Biochemist: The target is a NIPSNAP domain-containing protein from Comamonadaceae.

Target sequence: MLFEMRTYQLPPSRLKDYLAIYAEKGKSLQCDVLGHLAGCYTTEVGDLNQVIFIWGFSSFEDRMRRRAALADLPAWQAYVAEVAPLFIRQESRLLMPAPFIEA

Starting minibinder sequence: MIIFRLKKSPRARRAIEEAIRRVESNPRLRRVVEIRRSEDDEIYEVTLILDGPAAEQGEVLETFRRVFKDSNLNVIFIEEL

Computed backbone of the complex, before any changes:
Amino acid sequence: MLFEMRTYQLPPSRLKDYLAIYAEKGKSLQCDVLGHLAGCYTTEVGDLNQVIFIWGFSSFEDRMRRRAALADLPAWQAYVAEVAPLFIRQESRLLMPAPFIEA
Amino acid sequence: MIIFRLKKSPRARRAIEEAIRRVESNPRLRRVVEIRRSEDDEIYEVTLILDGPAAEQGEVLETFRRVFKDSNLNVIFIEEL
């Protein structure tokens, strides 16, 4: 089991816009294709105006397959064209469950 | 595409070169990736442009991950939406 934590930094004035666009145009499409949204959060203390997604995959191959399938969808491409200009930066971390956590 | 950023050091340079060598020496993996390198004064950057079967793409990513982890290197990992 592989997890990917994606962190997106937005301008303060655009965080709510991004969340609304994701809820309307991105969420169901992304969840349907990627399959396992383990969590999605905004920061309340710390580095503000970040959205953090945690996605679960069965393997690196599964991750590459699902993300490639998502990238090929015209609706996803249109969504990306709308929201990608909003991001100041983005970062990923690939994570494994600690040994004491059951899958 | 996938981007790795590493703080410059002899250890980071050797790890980048080793990961690239492993991928380029394997015809199954070489065929699914174009590897680009760049740098500034402080950072090495490696860009992977992946196209082809997901299994081989996953092995390319696994190869870089394994080499970097075995070298105990901190890596910033970036992928477009």
């Amino acid at each position: 089991m592989l997890f990917e934590m994606r962190t997106y930094q937005l301008p303060p004035s655009r965080l709510k816009d991004y969340l609304a666009i994701y809820a309307e145009k991105g969420k169901s499409l992304q969840c349907d294709v990627l399959g396992h949204l383990a969590g999605c959060y905004t920061t309340e203390v710390g580095d503000l105006n970040q959205v953090i997604f945690i996605w679960g995959f069965s393997s690196f191959e599964d991750r590459m397959r699902r993300r490639a399938a998502l990238a090929d969808l015209p609706a996803w491409q249109a969504y990306v064209a709308e929201v990608a200009p909003l991001f100041i930066r983005q970062e990923s971390r690939l994570l494994m469950p600690a040994p004491f956590i059951e899958a | 595409m996938i981007i790795f950023r590493l703080k410059k050091s002899p250890r980071a340079r050797r790890a980048i070169e080793e990961a690239i060598r492993r991928v380029e020496s394997n015809p199954r993996l070489r065929r699914v990736v174009e590897i680009r390198r760049s740098e500034d004064d402080e950072i090495y950057e490696v860009t992977l442009i992946l196209d082809g079967p997901a299994a081989e793409q996953g092995e390319v990513l696994e190869t870089f991950r394994r080499v970097f982890k075995d070298s105990n290197l901190n890596v910033i990992f970036i992928e477009e939406l």

Structural biologist: Every structure and outcome here comes from computational prediction, not from measurement.

Biochemist: The first trial changes the binder's isoleucine 78 to glutamine. What happens?

Structural biologist: It is predicted to diminish binding. Ile78, on strand 4, only grazes the target's Gln90, and the variant has no reliable pose. Perhaps isoleucine's preference for strands matters, but the contacts don't say.

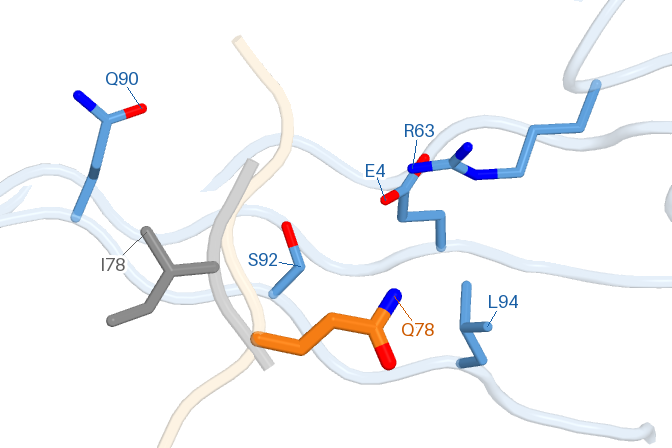
Isoleucine 78 (gray) to glutamine (orange), overlaid on the earlier pose, with target residues including Gln90 and Ser92 in blue. The close-ups each come from a single predicted structure, whose polar contacts are dashed; the text goes by what most predictions agree on, which may be fewer bonds.

Biochemist: What about leucine 81 to isoleucine?

Structural biologist: Predicted binding holds steady, so leucine stays. This terminal residue rests against the target's Tyr8, Val80 and Phe87. Isoleucine, similarly hydrophobic, keeps the latter two, which suggests the Tyr8 contact is dispensable.

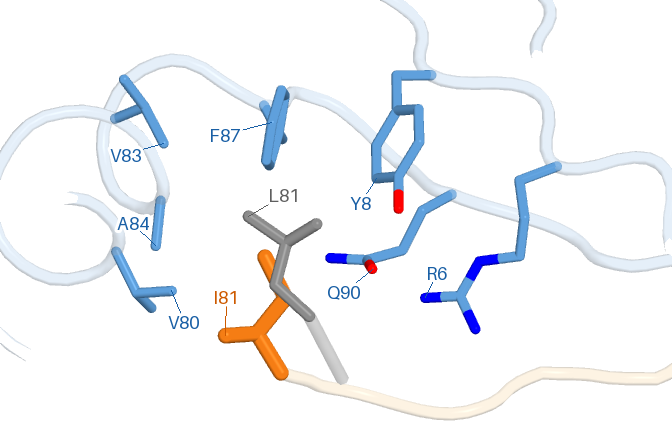
Leucine 81 to isoleucine, with target Tyr8, Val80 and Phe87.

Biochemist: And glutamate 62 to tryptophan?

Structural biologist: Binding is expected to diminish. Glu62, on helix 3, lies against the target's Phe60. Tryptophan may be too bulky there, though the variant cannot be placed with confidence.

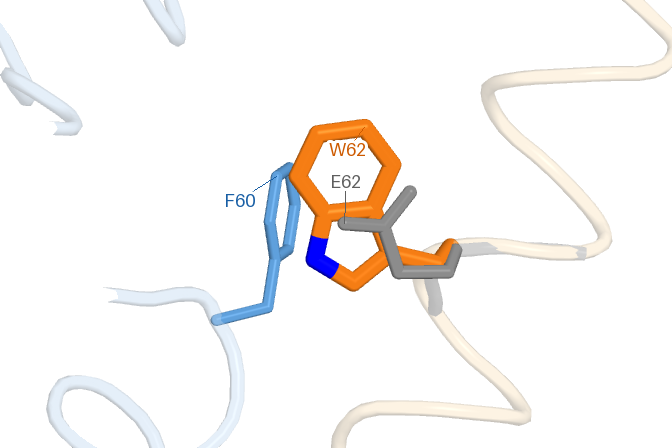
Glutamate 62 to tryptophan, overlaid on the earlier pose beside target Phe60.

Biochemist: How does leucine 81 to glutamine fare?

Structural biologist: Predicted binding is about the same, and the starting design stands. The polar glutamine gives up leucine's three hydrophobic partners and finds no lasting replacement, so the contacts don't explain this tolerance.

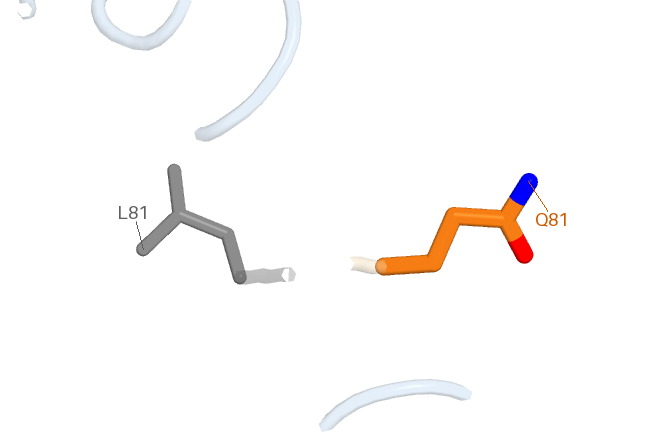
Leucine 81 to glutamine, with the earlier binder overlaid on the new pose.

Biochemist: What does glutamate 80 to proline do?

Structural biologist: It is predicted to boost binding and joins the best design so far. Both residues merely brush the target's Arg6 and Gln90. Proline restricts backbone motion, so it may steady the binder's tail.

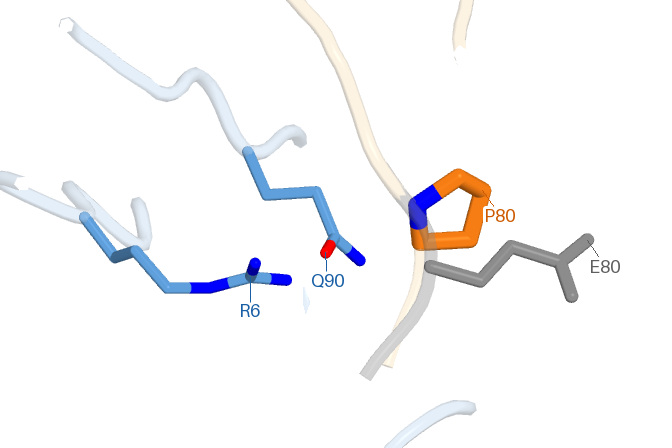
Glutamate 80 to proline, with target Arg6 and Gln90.

Biochemist: The next trial pairs alanine 55 to arginine with phenylalanine 77 to glutamine. What is the result?

Structural biologist: Together they sharply diminish predicted binding. Beforehand, Ala55 on helix 3 touches the target's Glu61, while Phe77 on strand 4 lies against the target's Ser92 and Leu94, with a backbone hydrogen bond to Ser92. Afterward, no dependable pose emerges. Lost hydrophobic packing or arginine's bulk could be responsible.

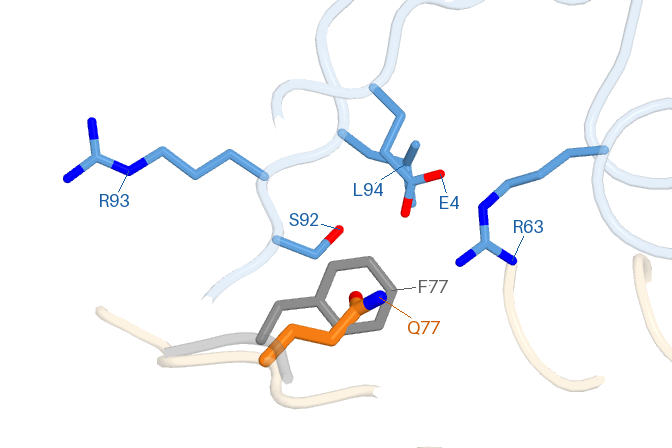
Phenylalanine 77 to glutamine, with target Ser92 and Leu94.

Biochemist: And glycine 58 to alanine with phenylalanine 77 to methionine?

Structural biologist: This pair is predicted to boost binding greatly, and both are carried forward. Gly58 hardly reaches the target, whereas alanine settles against its Phe60 and Glu61 and may also stabilize binder helix 3. Met77, flexible but still hydrophobic, preserves phenylalanine's contacts and backbone bond. Neither swap can be credited alone.

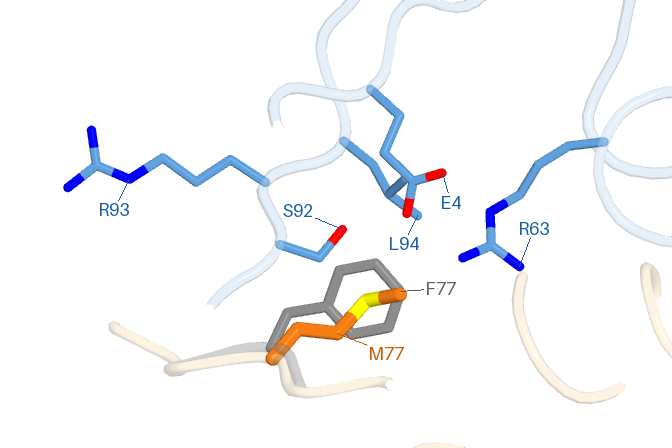
Phenylalanine 77 to methionine, with target Ser92 and Leu94.

Biochemist: What follows from arginine 65 to alanine?

Structural biologist: A boost in binding is predicted, so alanine enters the best design so far. The binder's Arg65 leans on the target's Phe60, while alanine makes no persistent contact. Losing a contact doesn't explain a gain; possibly helix 3 sits better without the long, charged side chain.

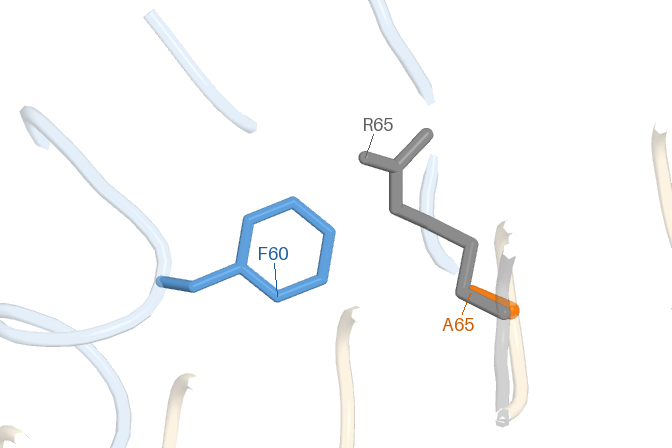
Arginine 65 to alanine, with target Phe60.

Biochemist: How about proline 80 to valine?

Structural biologist: That diminishes modelled binding, so proline stays. Either residue only skims the target's Gln90, but with valine the binder's Leu81 loses its backbone hydrogen bond to that glutamine. This fits the idea that proline positions the tail.

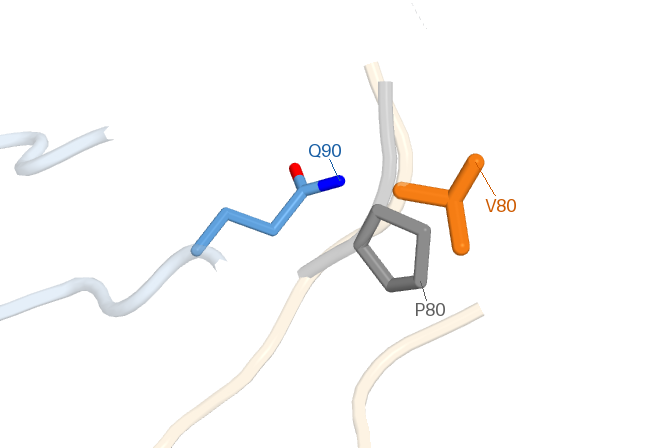
Proline 80 to valine, with target Gln90.

Biochemist: What does leucine 81 to glutamine do in the best design so far?

Structural biologist: It leaves predicted binding essentially unchanged and isn't kept. Glutamine still touches the target's Val80 and hydrogen bonds to Tyr8, perhaps offsetting the lost Phe87 contact and backbone bond to Gln90.

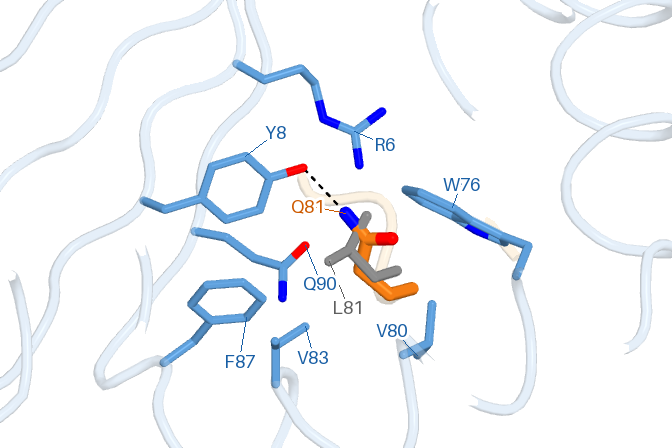
Leucine 81 to glutamine, with target Tyr8, Val80, Phe87 and Gln90.

Biochemist: And alanine 54 to lysine with methionine 77 to glutamate?

Structural biologist: Binding is predicted to diminish greatly. Ala54, on helix 3, meets the target's Met64 and Arg65; lysine retains only Arg65. Glu77 keeps the backbone bond and forms a salt bridge with the target's Arg63, but loses Leu94 and sits near the negatively charged Glu4. Elsewhere, the binder's Leu61 trades target Phe60 and Leu94 for Met64. Charge at a hydrophobic site is a plausible cause, though the two swaps aren't separated.

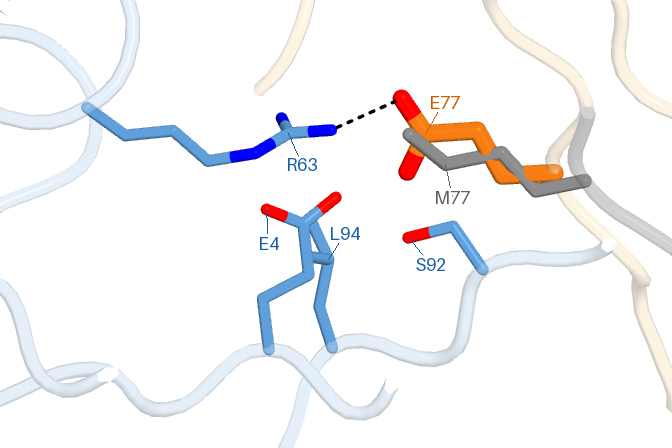
Methionine 77 to glutamate, with target Glu4, Arg63, Ser92 and Leu94.

Biochemist: What about aspartate 40 to asparagine?

Structural biologist: No real change in binding is predicted, and aspartate remains. Neither version of this loop residue consistently touches the target, so its charge probably matters little.

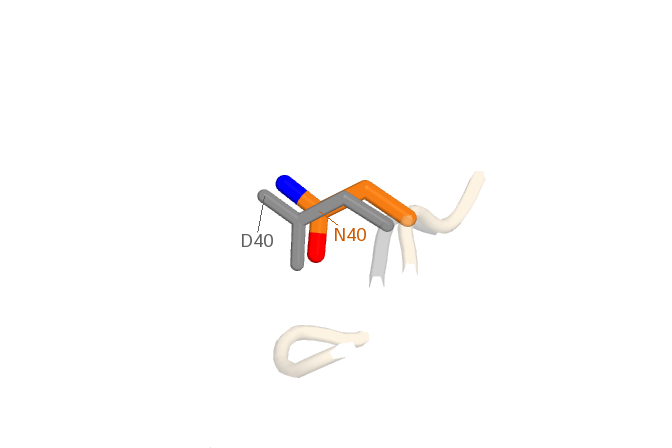
Aspartate 40 to asparagine, with no target residue close enough to show.

Biochemist: How does isoleucine 2 to tyrosine turn out?

Structural biologist: Expected binding diminishes steeply. Ile2, on strand 1, scarcely meets the target's Arg63 and Met64; tyrosine presses against both and hydrogen bonds to Arg63. However, the binder's Leu61 loses target Leu94, and the binder's tail rearranges its hydrogen bonds. The larger ring seems to gain contacts at the expense of the surrounding fit.

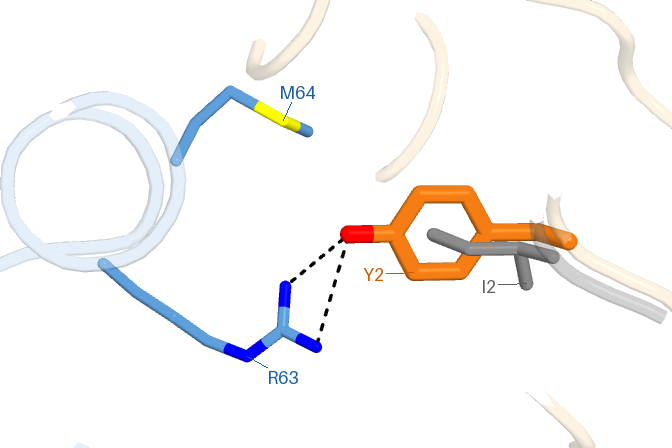
Isoleucine 2 to tyrosine, with target Arg63 and Met64.

Biochemist: And glutamine 57 to methionine?

Structural biologist: Computed binding stays level, so the swap is left out. Gln57, on helix 3, rests on the target's Met64, which methionine only grazes. The extra hydrophobicity apparently goes unused.

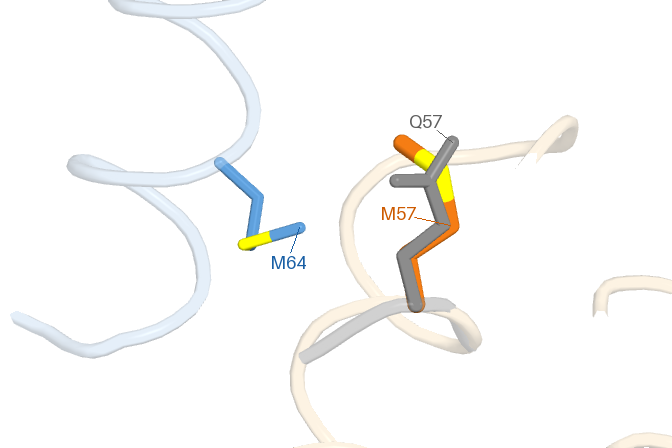
Glutamine 57 to methionine, with target Met64.

Biochemist: What happens with leucine 61 to isoleucine?

Structural biologist: It is predicted to diminish binding severely. From helix 3, Leu61 bridges Phe60 on a target helix and Leu94 on a target strand. Isoleucine keeps Phe60 but touches Met64 instead of Leu94. It branches closer to the backbone, so shape probably matters as well as hydrophobicity.

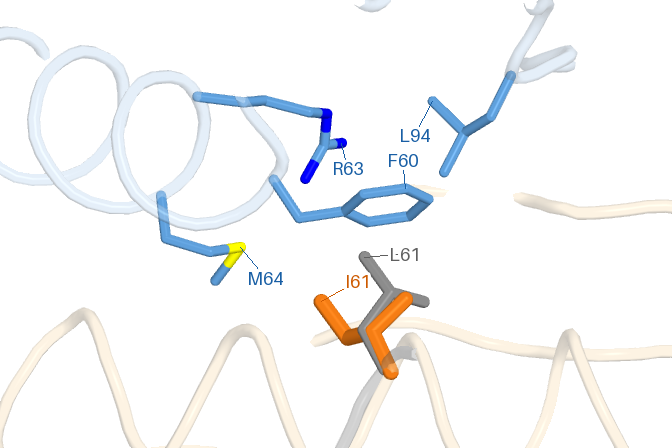
Leucine 61 to isoleucine, with target Phe60, Met64 and Leu94.

Biochemist: And glutamate 79 to isoleucine?

Structural biologist: Predicted binding diminishes. Glu79, in the binder's tail, forms salt bridges with the target's Arg6 and Arg63, despite the nearby Glu4. Isoleucine keeps a backbone hydrogen bond to Arg6 and touches Ser92, but cannot pair with either charge. Those attractions likely outweigh the repulsion from Glu4.

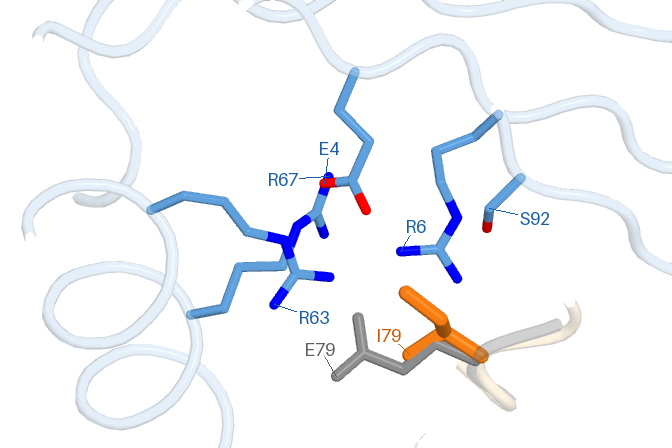
Glutamate 79 to isoleucine, with target Glu4, Arg6, Arg63 and Ser92.

Biochemist: Which design ranks highest overall?

Structural biologist: The one combining glycine 58 to alanine, arginine 65 to alanine, phenylalanine 77 to methionine and glutamate 80 to proline. It is predicted to bind far better than the start, with a confidently modelled interface.

Its sequence: MIIFRLKKSPRARRAIEEAIRRVESNPRLRRVVEIRRSEDDEIYEVTLILDGPAAEQAEVLETFARVFKDSNLNVIMIEPL

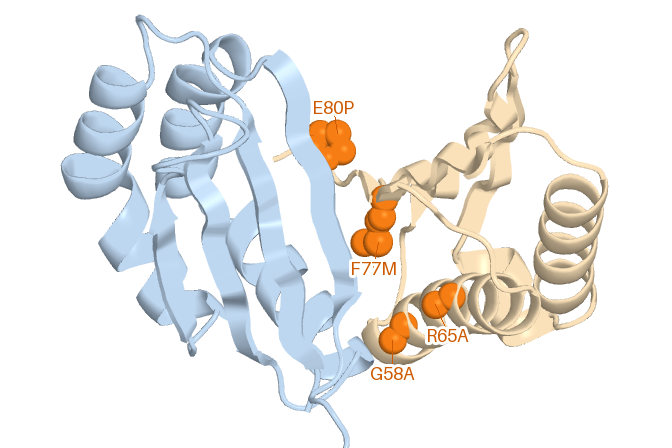
The whole final complex, with the target pale blue, the binder pale orange and side chains that differ from the start as orange spheres.

Biochemist: So what does this target want from a binder?

Structural biologist: The predictions favor a closely fitting helix, a paired strand and a restrained tail. On binder helix 3, that means leucine at 61 to span the target's Phe60 and Leu94, and a small alanine at 65. On strand 4, they favor a hydrophobic residue at 77 that covers target Leu94 while its backbone bonds to Ser92; methionine there and alanine at 58 are supported as a pair. In the tail, they favor glutamate at 79 for the target's Arg6 and Arg63, then proline at 80, while 81 accepts leucine, isoleucine or glutamine.

They argue against large aromatic rings at binder positions 2 and 62, isoleucine at 61 or 79, and glutamine at 78. Polar residues at 77 and long, positive ones at 54 or 55 also look risky, although that evidence comes only from paired swaps.